# Mutating a minibinder against Debaryomyces hansenii PCC1

Target, the EKC/KEOPS complex subunit PCC1: MTTQTITDEKLSHQVSINIPFESEKQASIACNSLSPDLILRSTELSVSCRSSDRNLICEFSGSSDRVIRVAISSVIDNLKTIIECMDEFDAKEDVIFTEA

Starting 65-residue binder: SLRSILEFLDAIEEILDVLADGDDIDEIETETLDIISSYEDENIELPYSIYKQIYEIIKEKRKKQ

The two are predicted to dock like this:
């Protein structure tokens, strides 16, 4: 039989973020730019990001609310930079007024 | 609407600060609602969804302890 019981060290808390972008291209660019290399700890935290249609989906699994909050903050900081670059690029390519 | 997304990300950061700093469940809820209400747009689902998921973890932890 086994010499060791399986302990529940797994990440027991999960938070999912779904960010709808304006296009599949924007969501894909954001996903690729975030890079999975930003995973901070595999034993206490797991972060995965993917794009589906025009949505960027980030899933956080962590051992505590604190670990998850820190991870979300890190991803958000990166996203802000990525989105500001997208906004600058769109303005340079198209000279249009907002329809608002 | 990239601008709207940036505003939602800012709101999430403010909510995360409230969740990290707050010890009082009523204060956390009040400050979070103030942040969400500053958005008059119908795209408040993102900040609220994140708040609710984390808040439930905190609430479950404190009740069971």
């Amino acid at each position: 039989m086994t010499t060791q019981t399986i302990t529940d060290e797994k990440l027991s808390h999960q938070v999912s973020i779904n960010i709808p972008f304006e296009s599949e291209k924007q969501a894909s660019i954001a996903c690729n730019s975030l890079s999975p290399d930003l995973i901070l700890r595999s034993t206490e935290l797991s972060v995965s990001c993917r794009s589906s249609d025009r949505n960027l989906i980030c899933e956080f699994s962590g051992s505590s609310d604190r670990v998850i909050r820190v991870a979300i903050s890190s991803v958000i900081d990166n996203l802000k930079t990525i989105i500001e670059c997208m906004d600058e690029f769109d303005a340079k390519e198209d000279v249009i007024f907002t329809e608002a | 609407s990239l601008r709207s997304i940036l505003e939602f990300l800012d709101a999430i950061e403010e909510i995360l600060d409230v969740l990290a700093d707050g010890d009082d469940i009523d204060e956390i809820e009040t400050e979070t609602l103030d942040i969400i209400s500053s958005y008059e747009d119908e795209n408040i689902e993102l900040p609220y969804s994140i708040y609710k998921q984390i808040y439930e973890i905190i609430k479950e932890k404190r009740k069971k302890q």

The site combined a target strand (His13 to Pro20) with a target helix (Asp65 to Asp90). Binder helix 1 lay along that helix, covering target Ile72, Ile76, Leu79 and Ile83 and forming salt bridges with target Lys80. Binder helix 3 met the strand and target Asp65 and Arg69.

All structures and binding outcomes here were computed, not measured. Each variant was made from the template, meaning the best binder so far.

## 1. Positions 2 and 9

Histidine went in place of Leu2, which touched target Gln26, Ile83, Met86 and Asp87, and isoleucine in place of Leu9, which touched target Ile76, Leu79 and Lys80. Predicted binding fell far below the template's. The binder could not be placed reliably, so no contacts explained the drop.

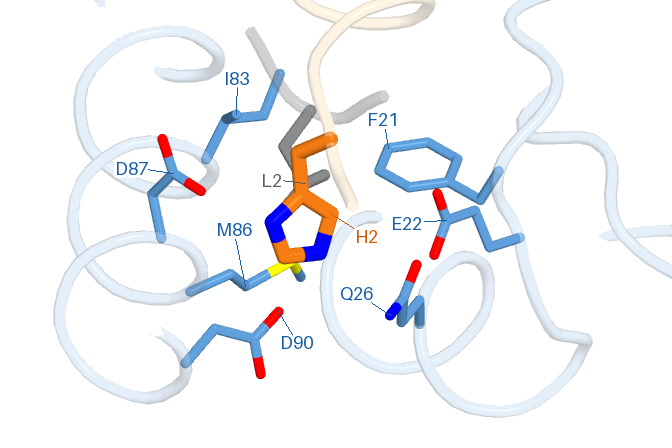
Histidine (orange) in place of Leu2 (gray), with target residues including Gln26, Ile83 and Met86 in blue. Dashes in these pictures mark polar contacts in a single prediction; the description keeps to bonds found in a majority of the models.

## 2. Positions 46 and 54

This variant had glutamate in place of Leu46 and leucine in place of Ile54, which had contacted target Ile19 and Arg69, respectively. The pair was neutral for modelled binding. Glu46 hydrogen-bonded to target Asn18, perhaps offsetting Leu54's lack of a lasting contact.

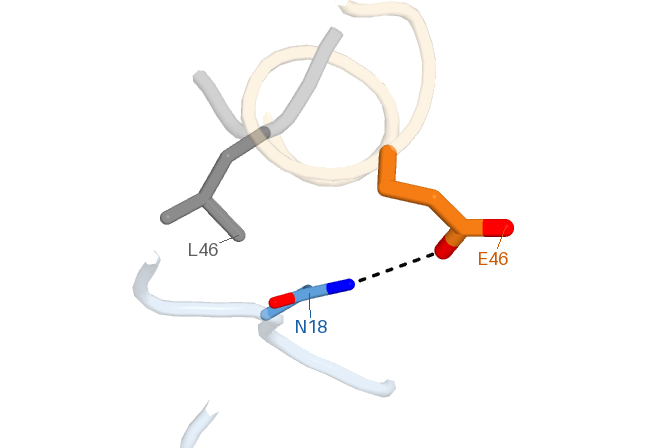
Glutamate in place of Leu46 by target Asn18, with the old binder overlaid on the new pose.

## 3. Positions 2, 50 and 64

Phenylalanine went in place of Leu2 (on the target's Ile83 patch), valine in place of Ile50 (on target Ile17), and asparagine in place of Lys64 (no stable contact). This binder was predicted to underperform the template badly. Phe2 also reached target Asp90, but the pose shifted, Val50 left the target, and binder Glu13 lost its salt bridge to target Lys80. Those losses may have dominated.

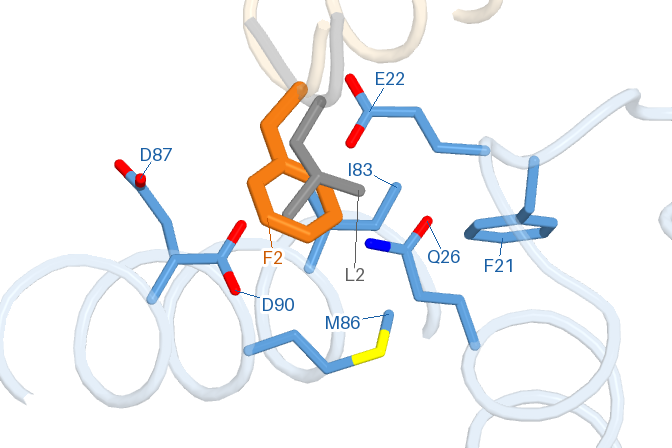
Phenylalanine in place of Leu2 near target Ile83, Met86 and Asp90.

## 4. Positions 2 and 61

Phenylalanine in place of Leu2 returned, with glutamate in place of Lys61, which had formed a salt bridge with target Asp65. With these introduced, predicted binding improved, and this became the template. Phe2 kept leucine's contacts and added target Asp90, plausibly filling the patch better. Glu61 hydrogen-bonded to target His13 and the Asp65 backbone, despite the nearby like charge. Either mutation could have been responsible.

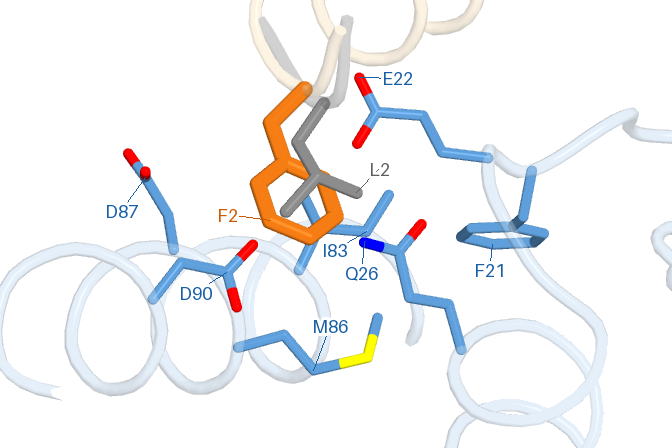
Phenylalanine in place of Leu2 near target Gln26, Ile83 and Asp90.

## 5. Positions 1, 53 and 57

Glutamine went in place of Ser1 (backbone bonded to target Glu22), leucine in place of Gln53 (on target Val15 and Ser16), and tryptophan in place of Ile57 (on target His13 and Asp65). Computed binding paralleled the template's. In a shifted pose, Gln1 kept the backbone bond, Leu53 met target Asp65, and Trp57 covered target Asp65, Arg66 and Arg69, possibly trading strand contacts for helix contacts.

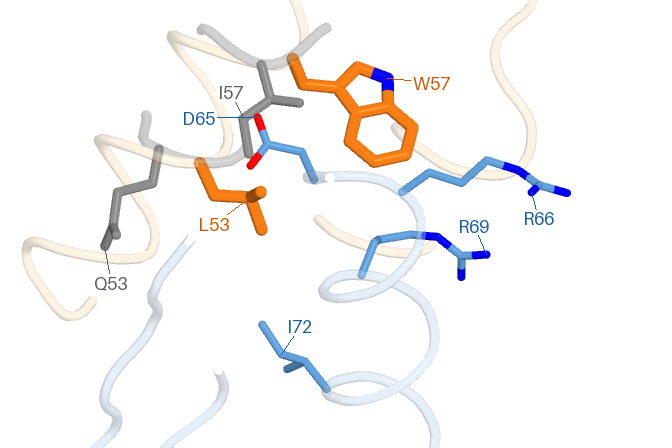
Tryptophan in place of Ile57 and leucine in place of Gln53 near target Asp65, Arg66 and Arg69, with the old binder overlaid.

## 6. Positions 46, 50 and 54

This variant put aspartate in place of Leu46, valine in place of Ile50 and leucine in place of Ile54, which had touched target Pro20, Ile17 and Arg69, respectively. Together they were predicted to be neutral. Asp46 only grazed the target, but Val50 held target Ile17 and Leu54 met target Val15 and Arg69, probably preserving enough hydrophobic packing.

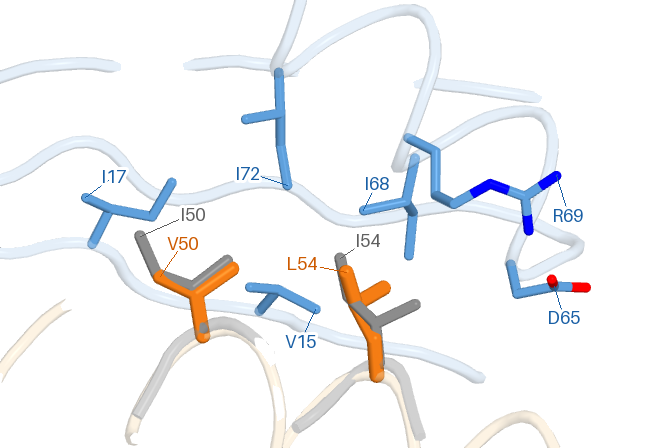
Leucine in place of Ile54 and valine in place of Ile50 near target Val15, Ile17 and Arg69.

## 7. Positions 2 and 54

Asparagine went in place of Phe2 (on the target's Ile83 patch) and tryptophan in place of Ile54 (on target Arg69). This binder underperformed the template in modelled binding. Trp54 spread onto target Val15, Asp65, Ile68 and Ile72. Asn2 kept target Ile83 and hydrogen-bonded to Asp87 but gave up Gln26, Met86 and Asp90, which may have cost more than tryptophan added.

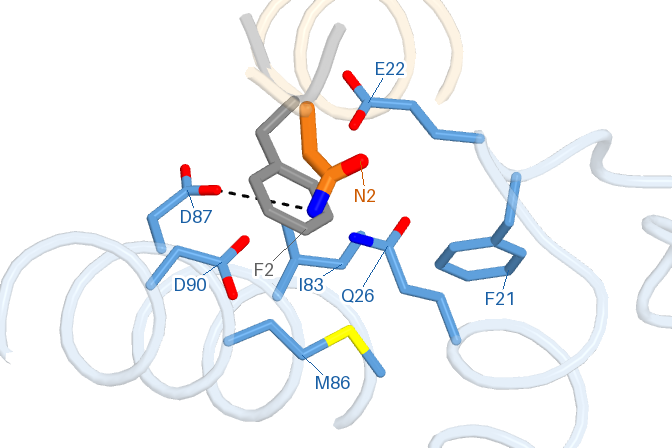
Asparagine in place of Phe2 near target Ile83, Met86 and Asp87.

## 8. Positions 57 and 60

Tyrosine went in place of Ile57 (on target His13 and Asp65) and glutamine in place of Glu60 (grazing target His13). With both introduced, predicted binding weakened sharply. Tyr57 lay against target Arg69 instead, Gln60 had no lasting partner, and binder Ile50 and Gln53 lost their links to target Ile17 and Ser16. A loosened hold on the strand seemed the likely cause.

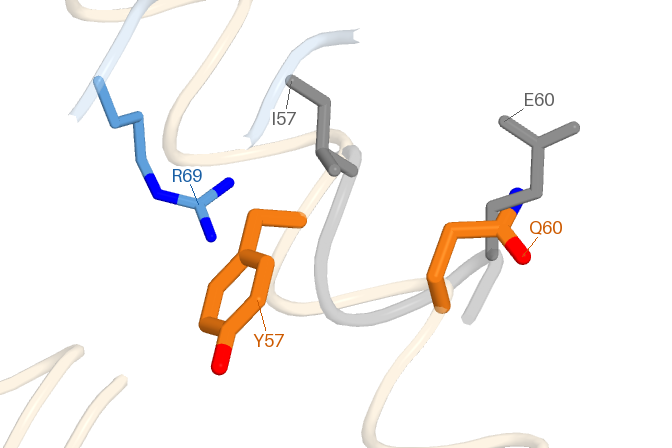
Tyrosine in place of Ile57 and glutamine in place of Glu60, with target Arg69 and the old binder overlaid.

## 9. Positions 19 and 62

This variant had phenylalanine in place of Leu19, which brushed target Arg69, and glutamine in place of Arg62, which had no stable contact. Its predicted binding beat the template's, so it was carried forward. Gln62 stayed off the target, while Phe19 rested against target Arg69. Aromatic rings suit arginine's flat charged group, though neither mutation was tested alone.

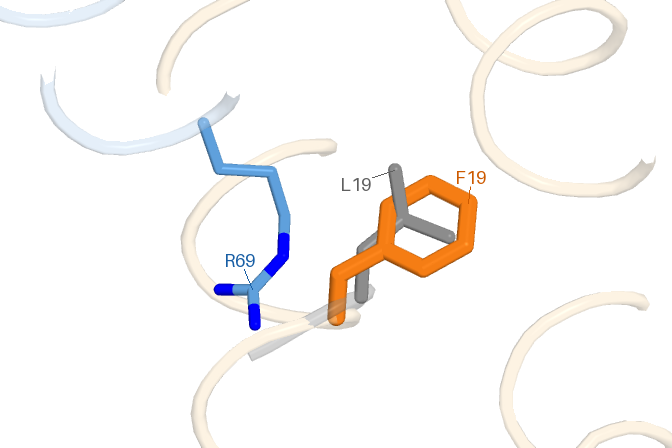
Phenylalanine in place of Leu19 beside target Arg69.

## 10. Positions 50 and 61

Alanine went in place of Ile50 (on target Ile17) and asparagine in place of Glu61 (bonded to the target's Asp65 backbone). The pair was strongly unfavorable for computed binding. Ala50 lost contact, Asn61 touched target Asp65 without the hydrogen bond, and binder Gln53 left the strand. The shorter side chains probably anchored helix 3 poorly.

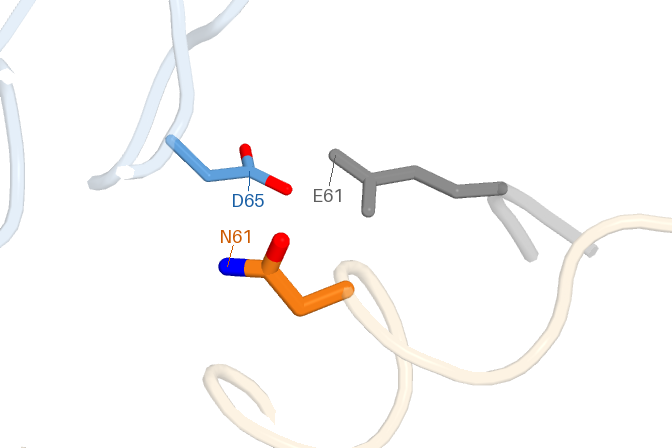
Asparagine in place of Glu61 by target Asp65, with the old binder overlaid.

## 11. Positions 6, 8 and 47

Methionine went in place of Leu6 (on target Lys80 and Ile83), with leucine in place of Phe8 and alanine in place of Pro47, neither previously in steady contact. This binder outperformed the template in predicted binding and replaced it. Met6 kept the same partners, Leu8 skimmed the strand, and Ala47 stayed clear. Binder Leu46 gained target Pro20 and binder Glu60 hydrogen-bonded to target His13, suggesting an indirect benefit.

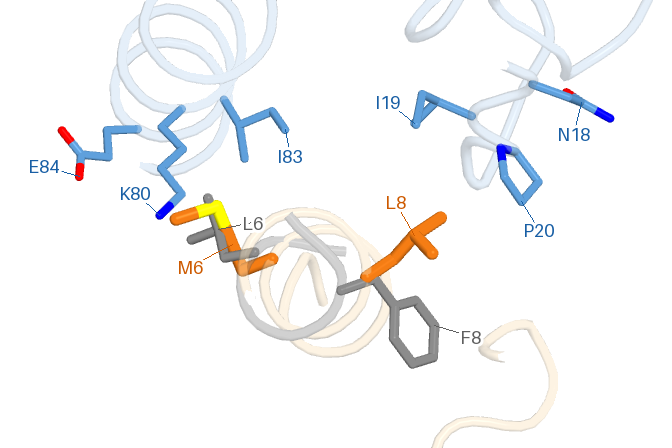
Methionine in place of Leu6 and leucine in place of Phe8 near target Ile19, Lys80 and Ile83.

## 12. Positions 1 and 61

Lysine went in place of Ser1 (brushing target Glu22) and asparagine in place of Glu61 (on target Asp65). With these introduced, modelled binding weakened greatly. Lys1 reached target Asp90, but Asn61 lacked the backbone hydrogen bond and binder Glu60 lost target His13. Asparagine again looked too short, although it was never tried alone.

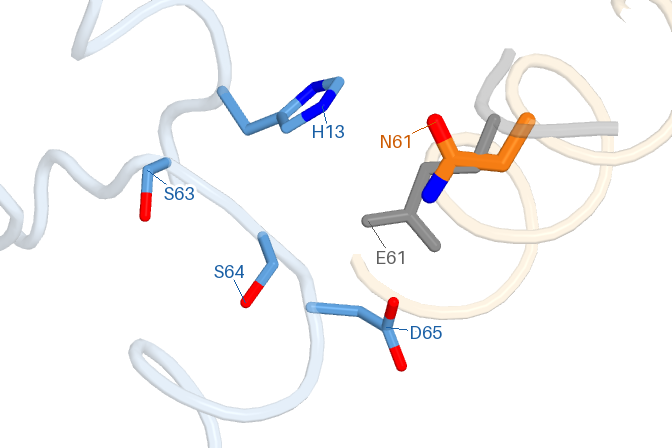
Asparagine in place of Glu61 near target His13 and Asp65.

## 13. Positions 16 and 20

This variant had histidine in place of Leu16 (on target Arg69, Ile72 and Ser73) and valine in place of Ala20 (grazing target Arg69). Its predicted binding fell far short of the template's. Val20 added no contact, and His16 lost target Ile72, suggesting that a polar ring suited this hydrophobic spot poorly. Binder Glu60 and Glu61 also lost their earlier hydrogen bonds, though Glu61 gained one to target His13.

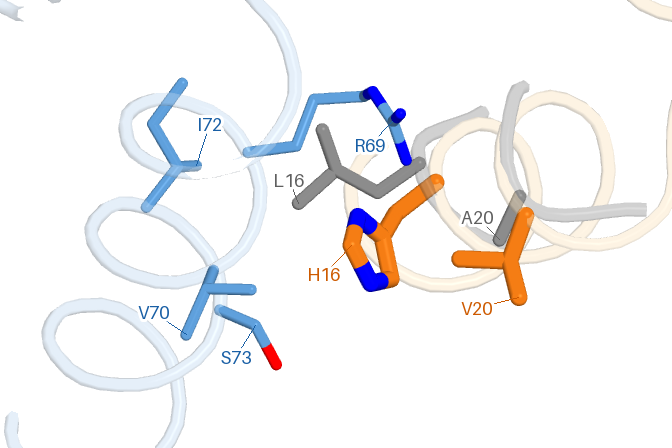
Histidine in place of Leu16 and valine in place of Ala20 near target Arg69, Ile72 and Ser73.

## 14. Positions 8 and 53

Asparagine went in place of Leu8 (skimming the strand) and serine in place of Gln53 (on target Val15 and Ser16). The mutations were neutral for computed binding. Asn8 made no lasting contact, and Ser53 kept target Val15 without the Ser16 backbone bond, which therefore seemed dispensable.

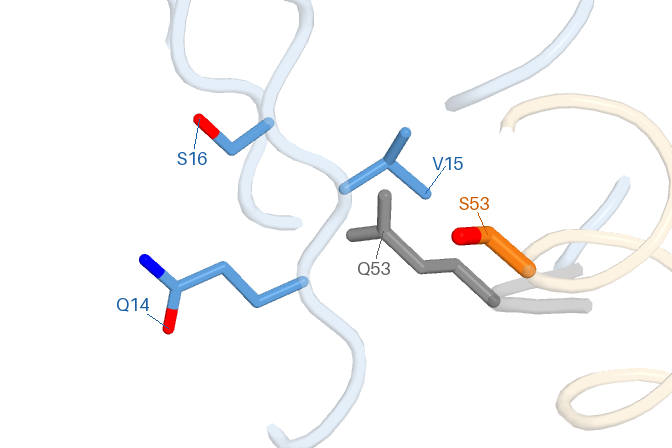
Serine in place of Gln53 near target Gln14, Val15 and Ser16.

## 15. Positions 2 and 6

Leucine returned in place of both Phe2 (on the target's Ile83 patch) and Met6 (on target Lys80 and Ile83). This binder was predicted to underperform the template. Both leucines kept those partners, and Leu2 added target Phe21 and Glu22, so local contacts did not explain the result. Binder Glu60's loss of target His13 may have contributed.

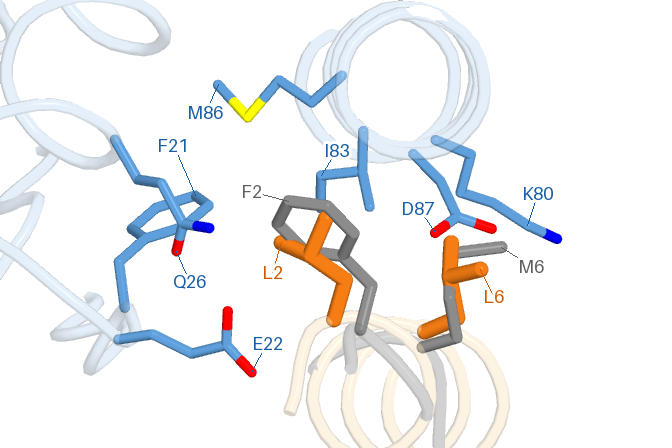
Leucine in place of Phe2 and Met6 near target Phe21, Lys80 and Ile83.

## What the predictions favored

The best design was variant 11: SFRSIMELLDAIEEILDVFADGDDIDEIETETLDIISSYEDENIELAYSIYKQIYEIIKEEQKKQ

It carried Phe2, Met6, Leu8, Phe19, Ala47, Glu61 and Gln62, and was predicted to bind far better than the start, with a confidently modelled interface.

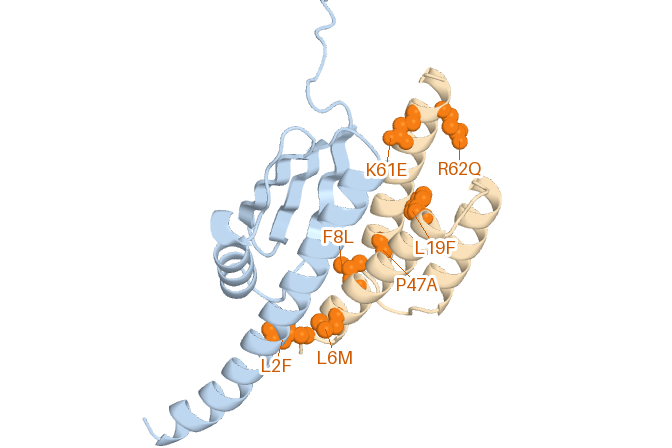
The final complex, with the target pale blue, the binder pale orange and side chains that differ from the start as orange spheres.

Mutations always came in groups, so these preferences are inferences. Along the target helix, the predictions favored a large hydrophobic residue at binder position 2, aliphatic packing from positions 5, 6, 9, 12 and 16, and an aromatic at 19 against target Arg69. Binder Asp10 and Glu13, never mutated, paired with target Lys80.

On helix 3, they favored a hydrophobic residue at 50 that reached target Ile17, and glutamates at 60 and 61 bonding to target His13 and the Asp65 backbone. Binder positions 8, 46, 53 and 54 tolerated some change. The models argued against polar residues at 2 or 16, alanine at 50, asparagine at 61, and tyrosine at 57 combined with glutamine at 60.